Engineer: The target is mitochondrial glutaredoxin-related protein 5 from Tylenchina: MLKSKLFSSSFIASITHKKSNFNFFHCSGRLLLEDVLKERIENFVKSAPVTVFMKGTQTEPMCGFSRNVKLILDLHRIPFKDFNVLEDEKIREGIKEFSDWPTIPQVYVNGKFVGGADIFMQMHKDGEIHKFFDAEGIPSRFSDKFEKTEG

The starting binder is a nanobody, numbered sequentially rather than by an antibody scheme: QVQLQESGGGLVQAGGSLRLSCAASGQTFSIALMGWFRQAPGKEREFVALIASIGSPTYYADSVQGRFTISRDNAETTVYLQMNSLKPEDTAVYYCAAEDWSSRSYRLAFDYWGQGTQVTVSS

Computed backbone of the complex, before any changes:
Amino acid sequence: MLKSKLFSSSFIASITHKKSNFNFFHCSGRLLLEDVLKERIENFVKSAPVTVFMKGTQTEPMCGFSRNVKLILDLHRIPFKDFNVLEDEKIREGIKEFSDWPTIPQVYVNGKFVGGADIFMQMHKDGEIHKFFDAEGIPSRFSDKFEKTEG
Amino acid sequence: QVQLQESGGGLVQAGGSLRLSCAASGQTFSIALMGWFRQAPGKEREFVALIASIGSPTYYADSVQGRFTISRDNAETTVYLQMNSLKPEDTAVYYCAAEDWSSRSYRLAFDYWGQGTQVTVSS
């Protein structure tokens, strides 16, 4: 039962096992935080069609890579929801493990990781951004529909 | 505020080339997008070519793809349109246009426009 697990020999052994105090707290804390952090990250990436973990916000980007992603999305008139990782160091490090991608910013589209600044910038330079978002069903400024409408 | 001045228009024979220039002045550091539109007599104004800030990606109308090249100088205050293999249907008034990063227009409703320069392609 839950009450007996709280006072089980494993809980008491954790308290009395001083020699591994450093390693035990690190391992236990990390496992608990991973489950909570994973749920928070999943909820955020599902909360809008396009979500971006970035340094700063879309109104005040705090690094050049985050600024570039925001500017590209704005140029294409693609709305997005941002998460400022500078306000939460656990999320900042957790998102890298979640995506298996070592850097910020991170762009998610329809709940799926698309890439960081380098991938997004390369798509931009190749003129592929609007084609990608067309395939995802997200309206954007330079879509093939836009080109035909303007002439 | 941004002011745009086009130059380089004129009369050219079919198959020939022209280079249009658009000099921007004023608060030019805020420009996100610049480019060219054209309007032939009796027709709606149409998109020709655009160049954006950040990596300078370019966008072209299908009718000019492969024949026209848009580019920008090092100071990023002058934009060029190199028009090669010109056809009589390229005859139009060519307008330079620019958009600020603060613009919220979804369409190509640009904030700043030049007065236009005439390009005439004779057969």

Where does it sit?

Analyst: Against the target's helical residues L71, L75, M121 and H124, and loop residues including R77, R141 and F142. All structures and binding effects here are computed, not measured.

Engineer: Would S to K at position 53, I to D at 54 and G to L at 55, all in CDR2, be worth keeping?

Analyst: No, predicted binding declines sharply, and the mutant has no reliable placement. Binder S53 has no lasting contact and G55 only grazes target K125, but I54 rests against target L71 and M121, its backbone hydrogen-bonding to H124. A charge beside that greasy patch is plausibly costly, though the edits can't be separated.

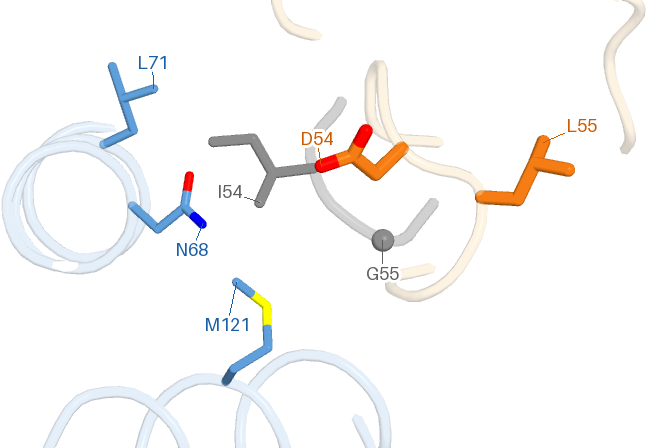
I to D at 54 and G to L at 55, overlaid on the earlier pose near target N68, L71 and M121, with old side chains gray, new ones orange and target residues blue. The close-ups each come from a single predicted structure, whose polar contacts are dashed; the text goes by what most predictions agree on, which may be fewer bonds.

Engineer: Do L to G at position 50 in CDR2 and L to N at 108 in CDR3 leave the target bound more firmly?

Analyst: Yes, more firmly in the model, so this mutant becomes the incumbent. Position 50 loses its faint touch on target F142, and 108 trades packing against F146 for a brush with K148. The binder shifts, bringing its L33 against F142 and its Y59 against H76 and H130. Shedding bulk may allow a better fit, but neither edit can be credited alone.

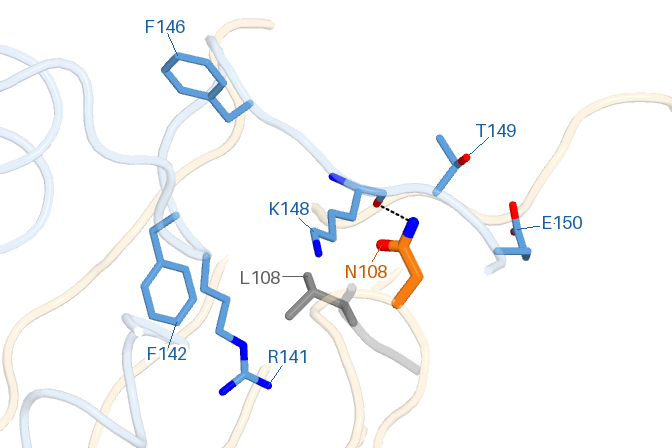
L to N at 108, near target F142, F146 and K148.

Engineer: Assess whether I to Y at position 54 with P to T at 57 damages binding.

Analyst: It does; predicted binding suffers badly, and no convincing complex forms. In the incumbent, both CDR2 residues meet target H124, I54 through a backbone hydrogen bond and P57 through its ring. A bulkier side chain and a looser backbone could each disturb that arrangement.

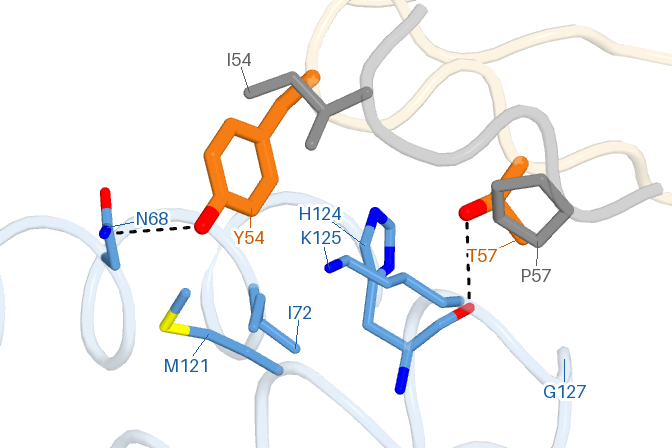
I to Y at 54 and P to T at 57, near target M121, H124 and K125.

Engineer: True or false: Y to W at position 59, in CDR2, would boost affinity.

Analyst: False; computed affinity drops steeply, leaving no dependable pose. Binder Y59 nestles among target H76, H130 and F142 and hydrogen-bonds to H76. Tryptophan stays aromatic, but its larger ring system probably doesn't fit, and it lacks the hydroxyl.

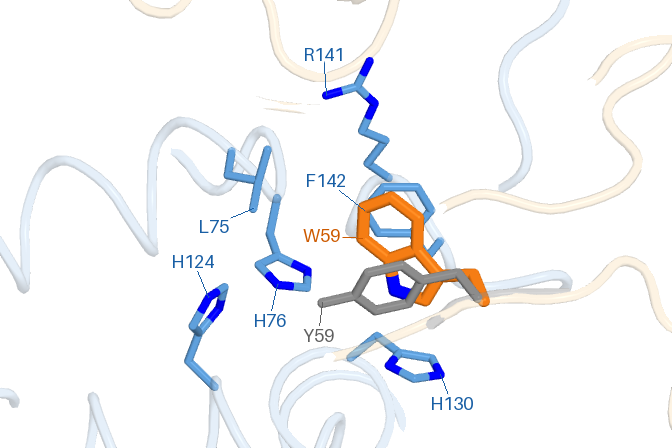
Y to W at 59, overlaid on the earlier pose near target H76, H130 and F142.

Engineer: Would Y to F at position 59 with N to D at 108 be worth adopting?

Analyst: No, modelled binding declines greatly, with no settled placement. Phenylalanine keeps the ring but cannot hydrogen-bond to target H76, while binder N108 only skims K148. The missing hydroxyl is a reasonable suspect, though the new charge could also contribute.

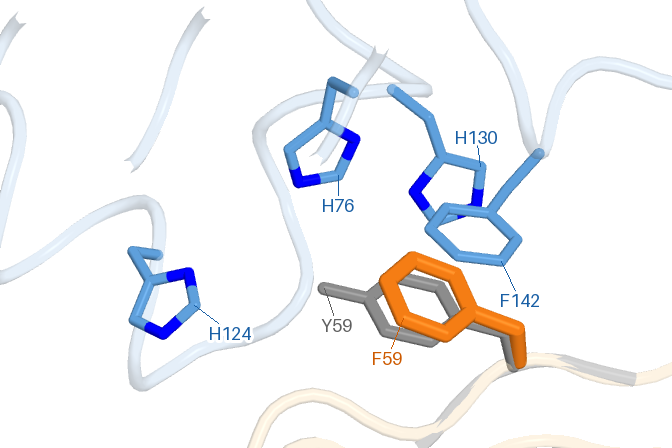
Y to F at 59, overlaid on the earlier pose near target H76, H130 and F142.

Engineer: Do E to R at position 99 and N to G at 108, both in CDR3, give a firmer hold than the incumbent's?

Analyst: No, the predicted hold is far weaker and the pose uncertain. Binder E99 forms salt bridges with target R77 and R141, so arginine would replace attraction with repulsion. That seems likelier to matter than N108's slight contact with K148, but it isn't isolated.

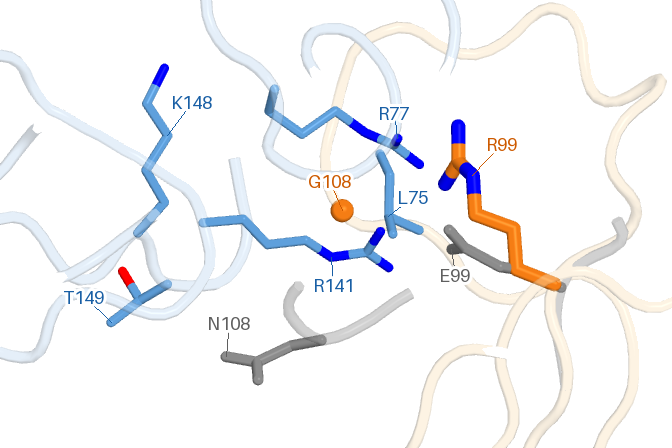
E to R at 99 and N to G at 108, overlaid on the earlier pose near target R77, R141 and K148.

Engineer: Assess whether P to T at position 57 alone harms binding.

Analyst: It does; predicted binding suffers. Where proline leans on target H124, threonine hydrogen-bonds to it, backbone included. But the binder shifts: its I54 gains target N68, L71 and I72, while its L33 and F47 lose F142 and its Y59 loses H130. The new bonds apparently don't repay the lost packing. The earlier double edit fares worse still, suggesting tyrosine at 54 adds harm.

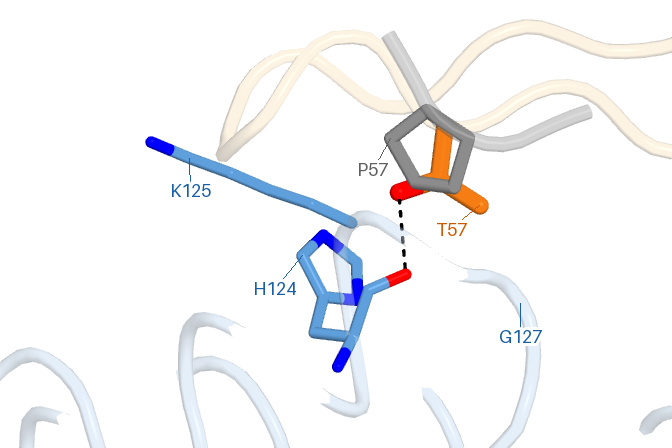
P to T at 57, near target H124, K125 and G127.

Engineer: True or false: L to M at position 33, in CDR1, with Y to Q at 59 would raise affinity.

Analyst: False; expected affinity falls a long way, with no credible pose. Binder L33 and Y59 both lie against target F142. Methionine remains hydrophobic, whereas glutamine can hydrogen-bond but offers no ring to H76, H130 and F142. I suspect the latter, without proof.

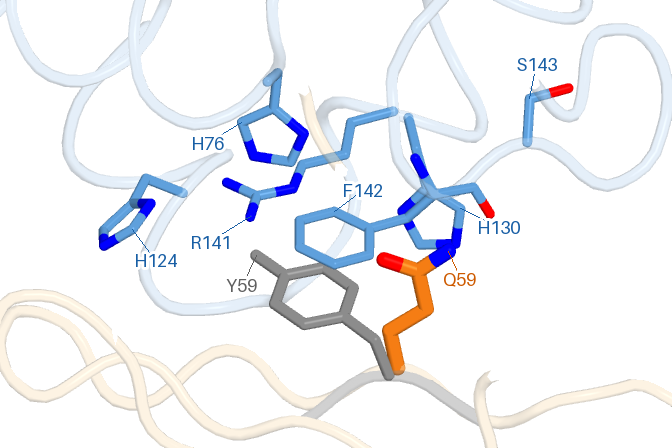
Y to Q at 59, overlaid on the earlier pose near target H76, H130 and F142.

Engineer: Would L to I at position 33, plus Y to W at 106 and F to Y at 110 in CDR3, be worth keeping?

Analyst: Yes, predicted binding improves, making this the incumbent. Binder I33 keeps target F142 and adds L75. Position 106 moves from K148 to R77, where a broad ring suits arginine's flat charged group. Position 110 goes from packing against R141 to lightly touching R141, E150 and G151. Binder F47 also gains G151, and I54 settles against H124. The credit belongs to the set.

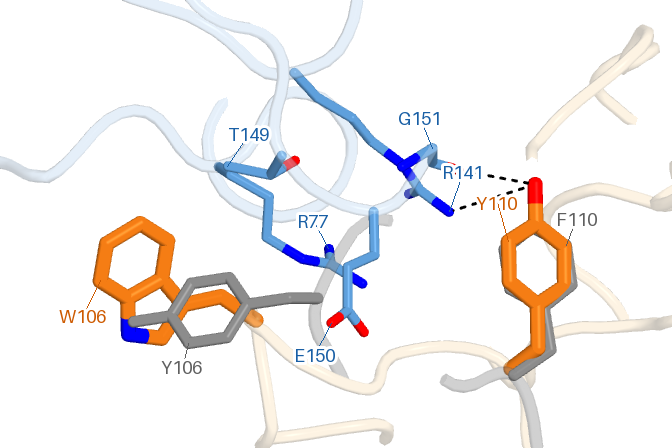
Y to W at 106 and F to Y at 110, with the old binder overlaid on the new pose near target R77, R141 and E150.

Engineer: Do W to I at position 101 and R to H at 104, both in CDR3, bind the target more firmly?

Analyst: No, about as firmly in the model, so the incumbent stays. Isoleucine preserves tryptophan's contact with target L71, suggesting a sizeable aliphatic group can serve. Position 104 loses only a glancing touch on target T59. Binder I54 swaps packing against H124 for M121, and F47 loses G151.

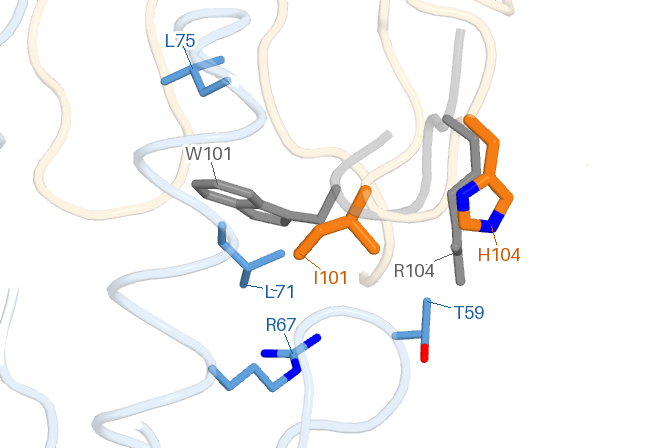
W to I at 101 and R to H at 104, near target T59, L71 and L75.

Engineer: Assess whether Y to W at position 59 damages binding in this newer incumbent.

Analyst: It does; predicted binding again suffers severely, with no trustworthy pose. Tyrosine still sits among target H76, H130 and F142, and the intervening edits apparently make no room for a larger ring.

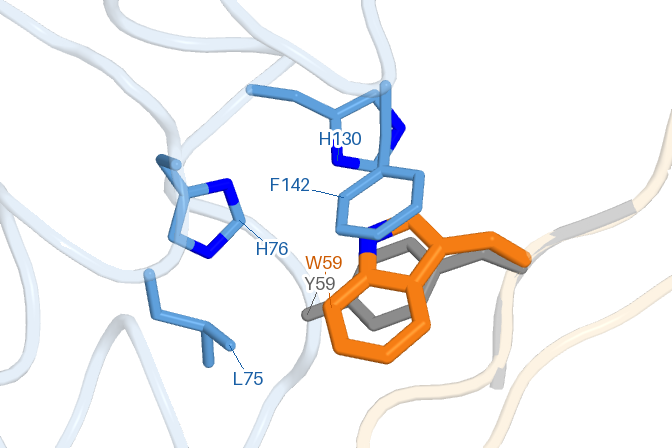
Y to W at 59, overlaid on the earlier pose near target L75, H76, H130 and F142.

Engineer: True or false: Y to E at position 59, S to Q at 103 and R to L at 104 would boost affinity.

Analyst: False; computed affinity plunges, and the binder finds no clear placement. Binder S103 and R104 contribute little contact, so the likeliest cause is replacing the ring against target H76, H130 and F142 with a carboxylate.

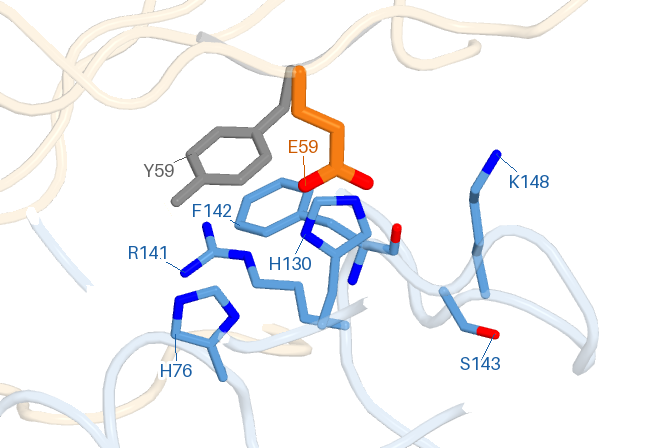
Y to E at 59, overlaid on the earlier pose near target H76, H130 and F142.

Engineer: Would W to V at position 101 be worth adopting?

Analyst: No, predicted binding declines. Valine loses tryptophan's contact with target L71, although binder I54 gains M121. Since isoleucine does reach L71, valine is probably just too short.

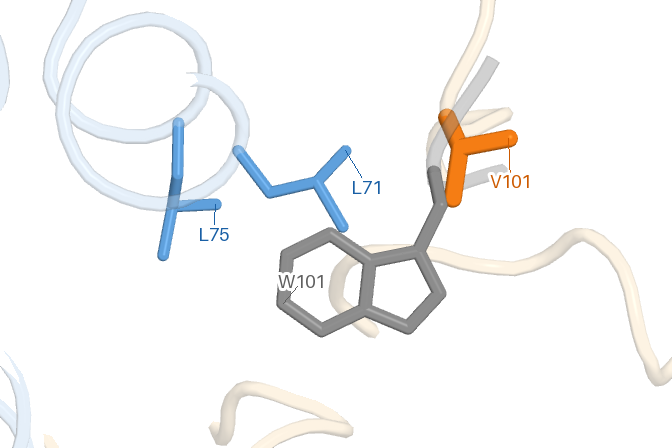
W to V at 101, near target L71 and L75.

Engineer: Does S to D at position 56, in CDR2, tighten the hold?

Analyst: Yes, the modelled hold is firmer, and this mutant becomes the incumbent. Neither residue makes lasting target contact, but binder S53 gains a backbone hydrogen bond to target H124. Aspartate may favor a helpful loop shape; its own contacts don't explain the gain.

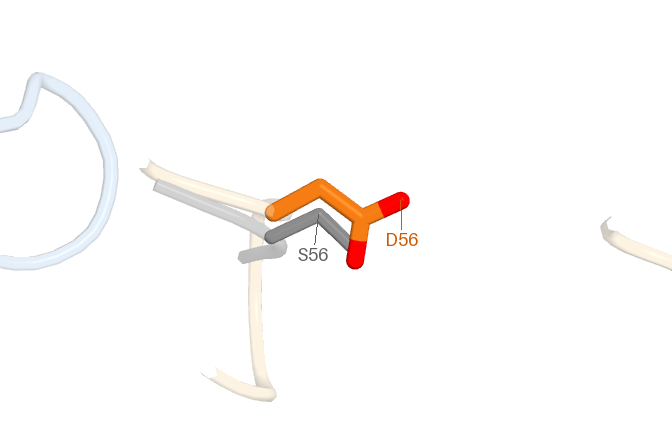
S to D at 56, with no target residue close enough to draw.

Engineer: Assess whether R to G at position 104 harms binding.

Analyst: It doesn't; predicted binding is stable, and the incumbent stays. Arginine has no persistent contact here and glycine merely brushes target R77, so this side chain seems dispensable.

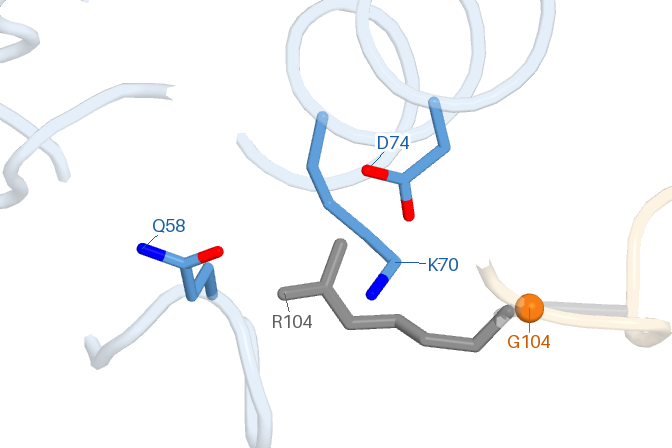
R to G at 104, near target Q58, K70 and D74.

Engineer: True or false: W to Y at position 106 would raise affinity.

Analyst: False; expected affinity stays about level, so the edit isn't kept. Tryptophan now covers target R77, I78 and P79, while tyrosine retains only R77. A ring against that arginine may be enough.

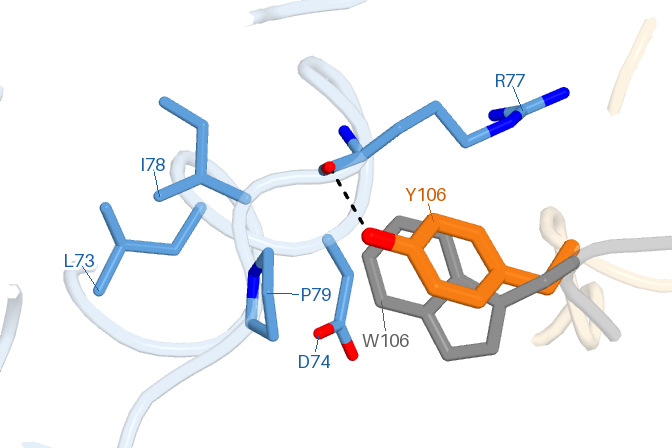
W to Y at 106, near target R77, I78 and P79.

Engineer: Which design is best overall?

Analyst: The incumbent, carrying I33, G50, D56, W106, N108 and Y110. It is predicted to bind far better than the start, with a confidently modelled interface: QVQLQESGGGLVQAGGSLRLSCAASGQTFSIAIMGWFRQAPGKEREFVAGIASIGDPTYYADSVQGRFTISRDNAETTVYLQMNSLKPEDTAVYYCAAEDWSSRSWRNAYDYWGQGTQVTVSS

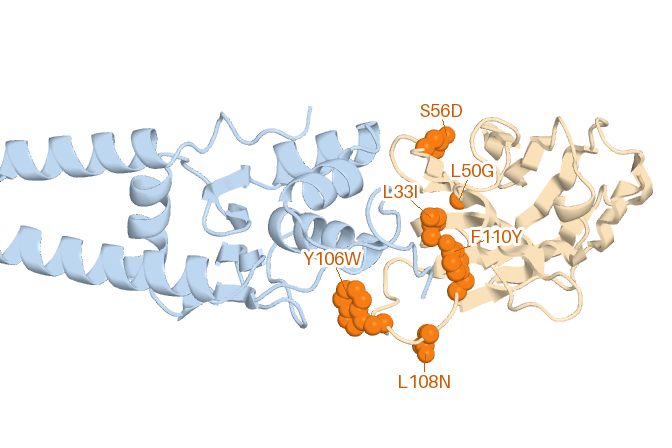
The final complex, with the target pale blue, the binder pale orange and side chains differing from the start as orange spheres.

Engineer: What does this target want from a binder?

Analyst: The predictions favor tyrosine at binder position 59, among target H76, H130 and F142; every mutant replacing it fares far worse. They favor proline at 57 and isoleucine at 54 against H124, backed by backbone hydrogen bonds from 53 and 54 and aspartate at 56. An acid at 99 suits target R77 and R141, an aromatic at 106 suits R77, and sizeable hydrophobic residues at 33 and 101 cover L75, F142 and L71. Binder F37, F47 and Y110 meet target E150, while G50 and N108 are favored as a pair. Position 104 appears tolerant. The predictions argue against threonine at 57 and valine at 101 and, less certainly because other edits accompany them, against aspartate or tyrosine at 54 and a positive charge at 99.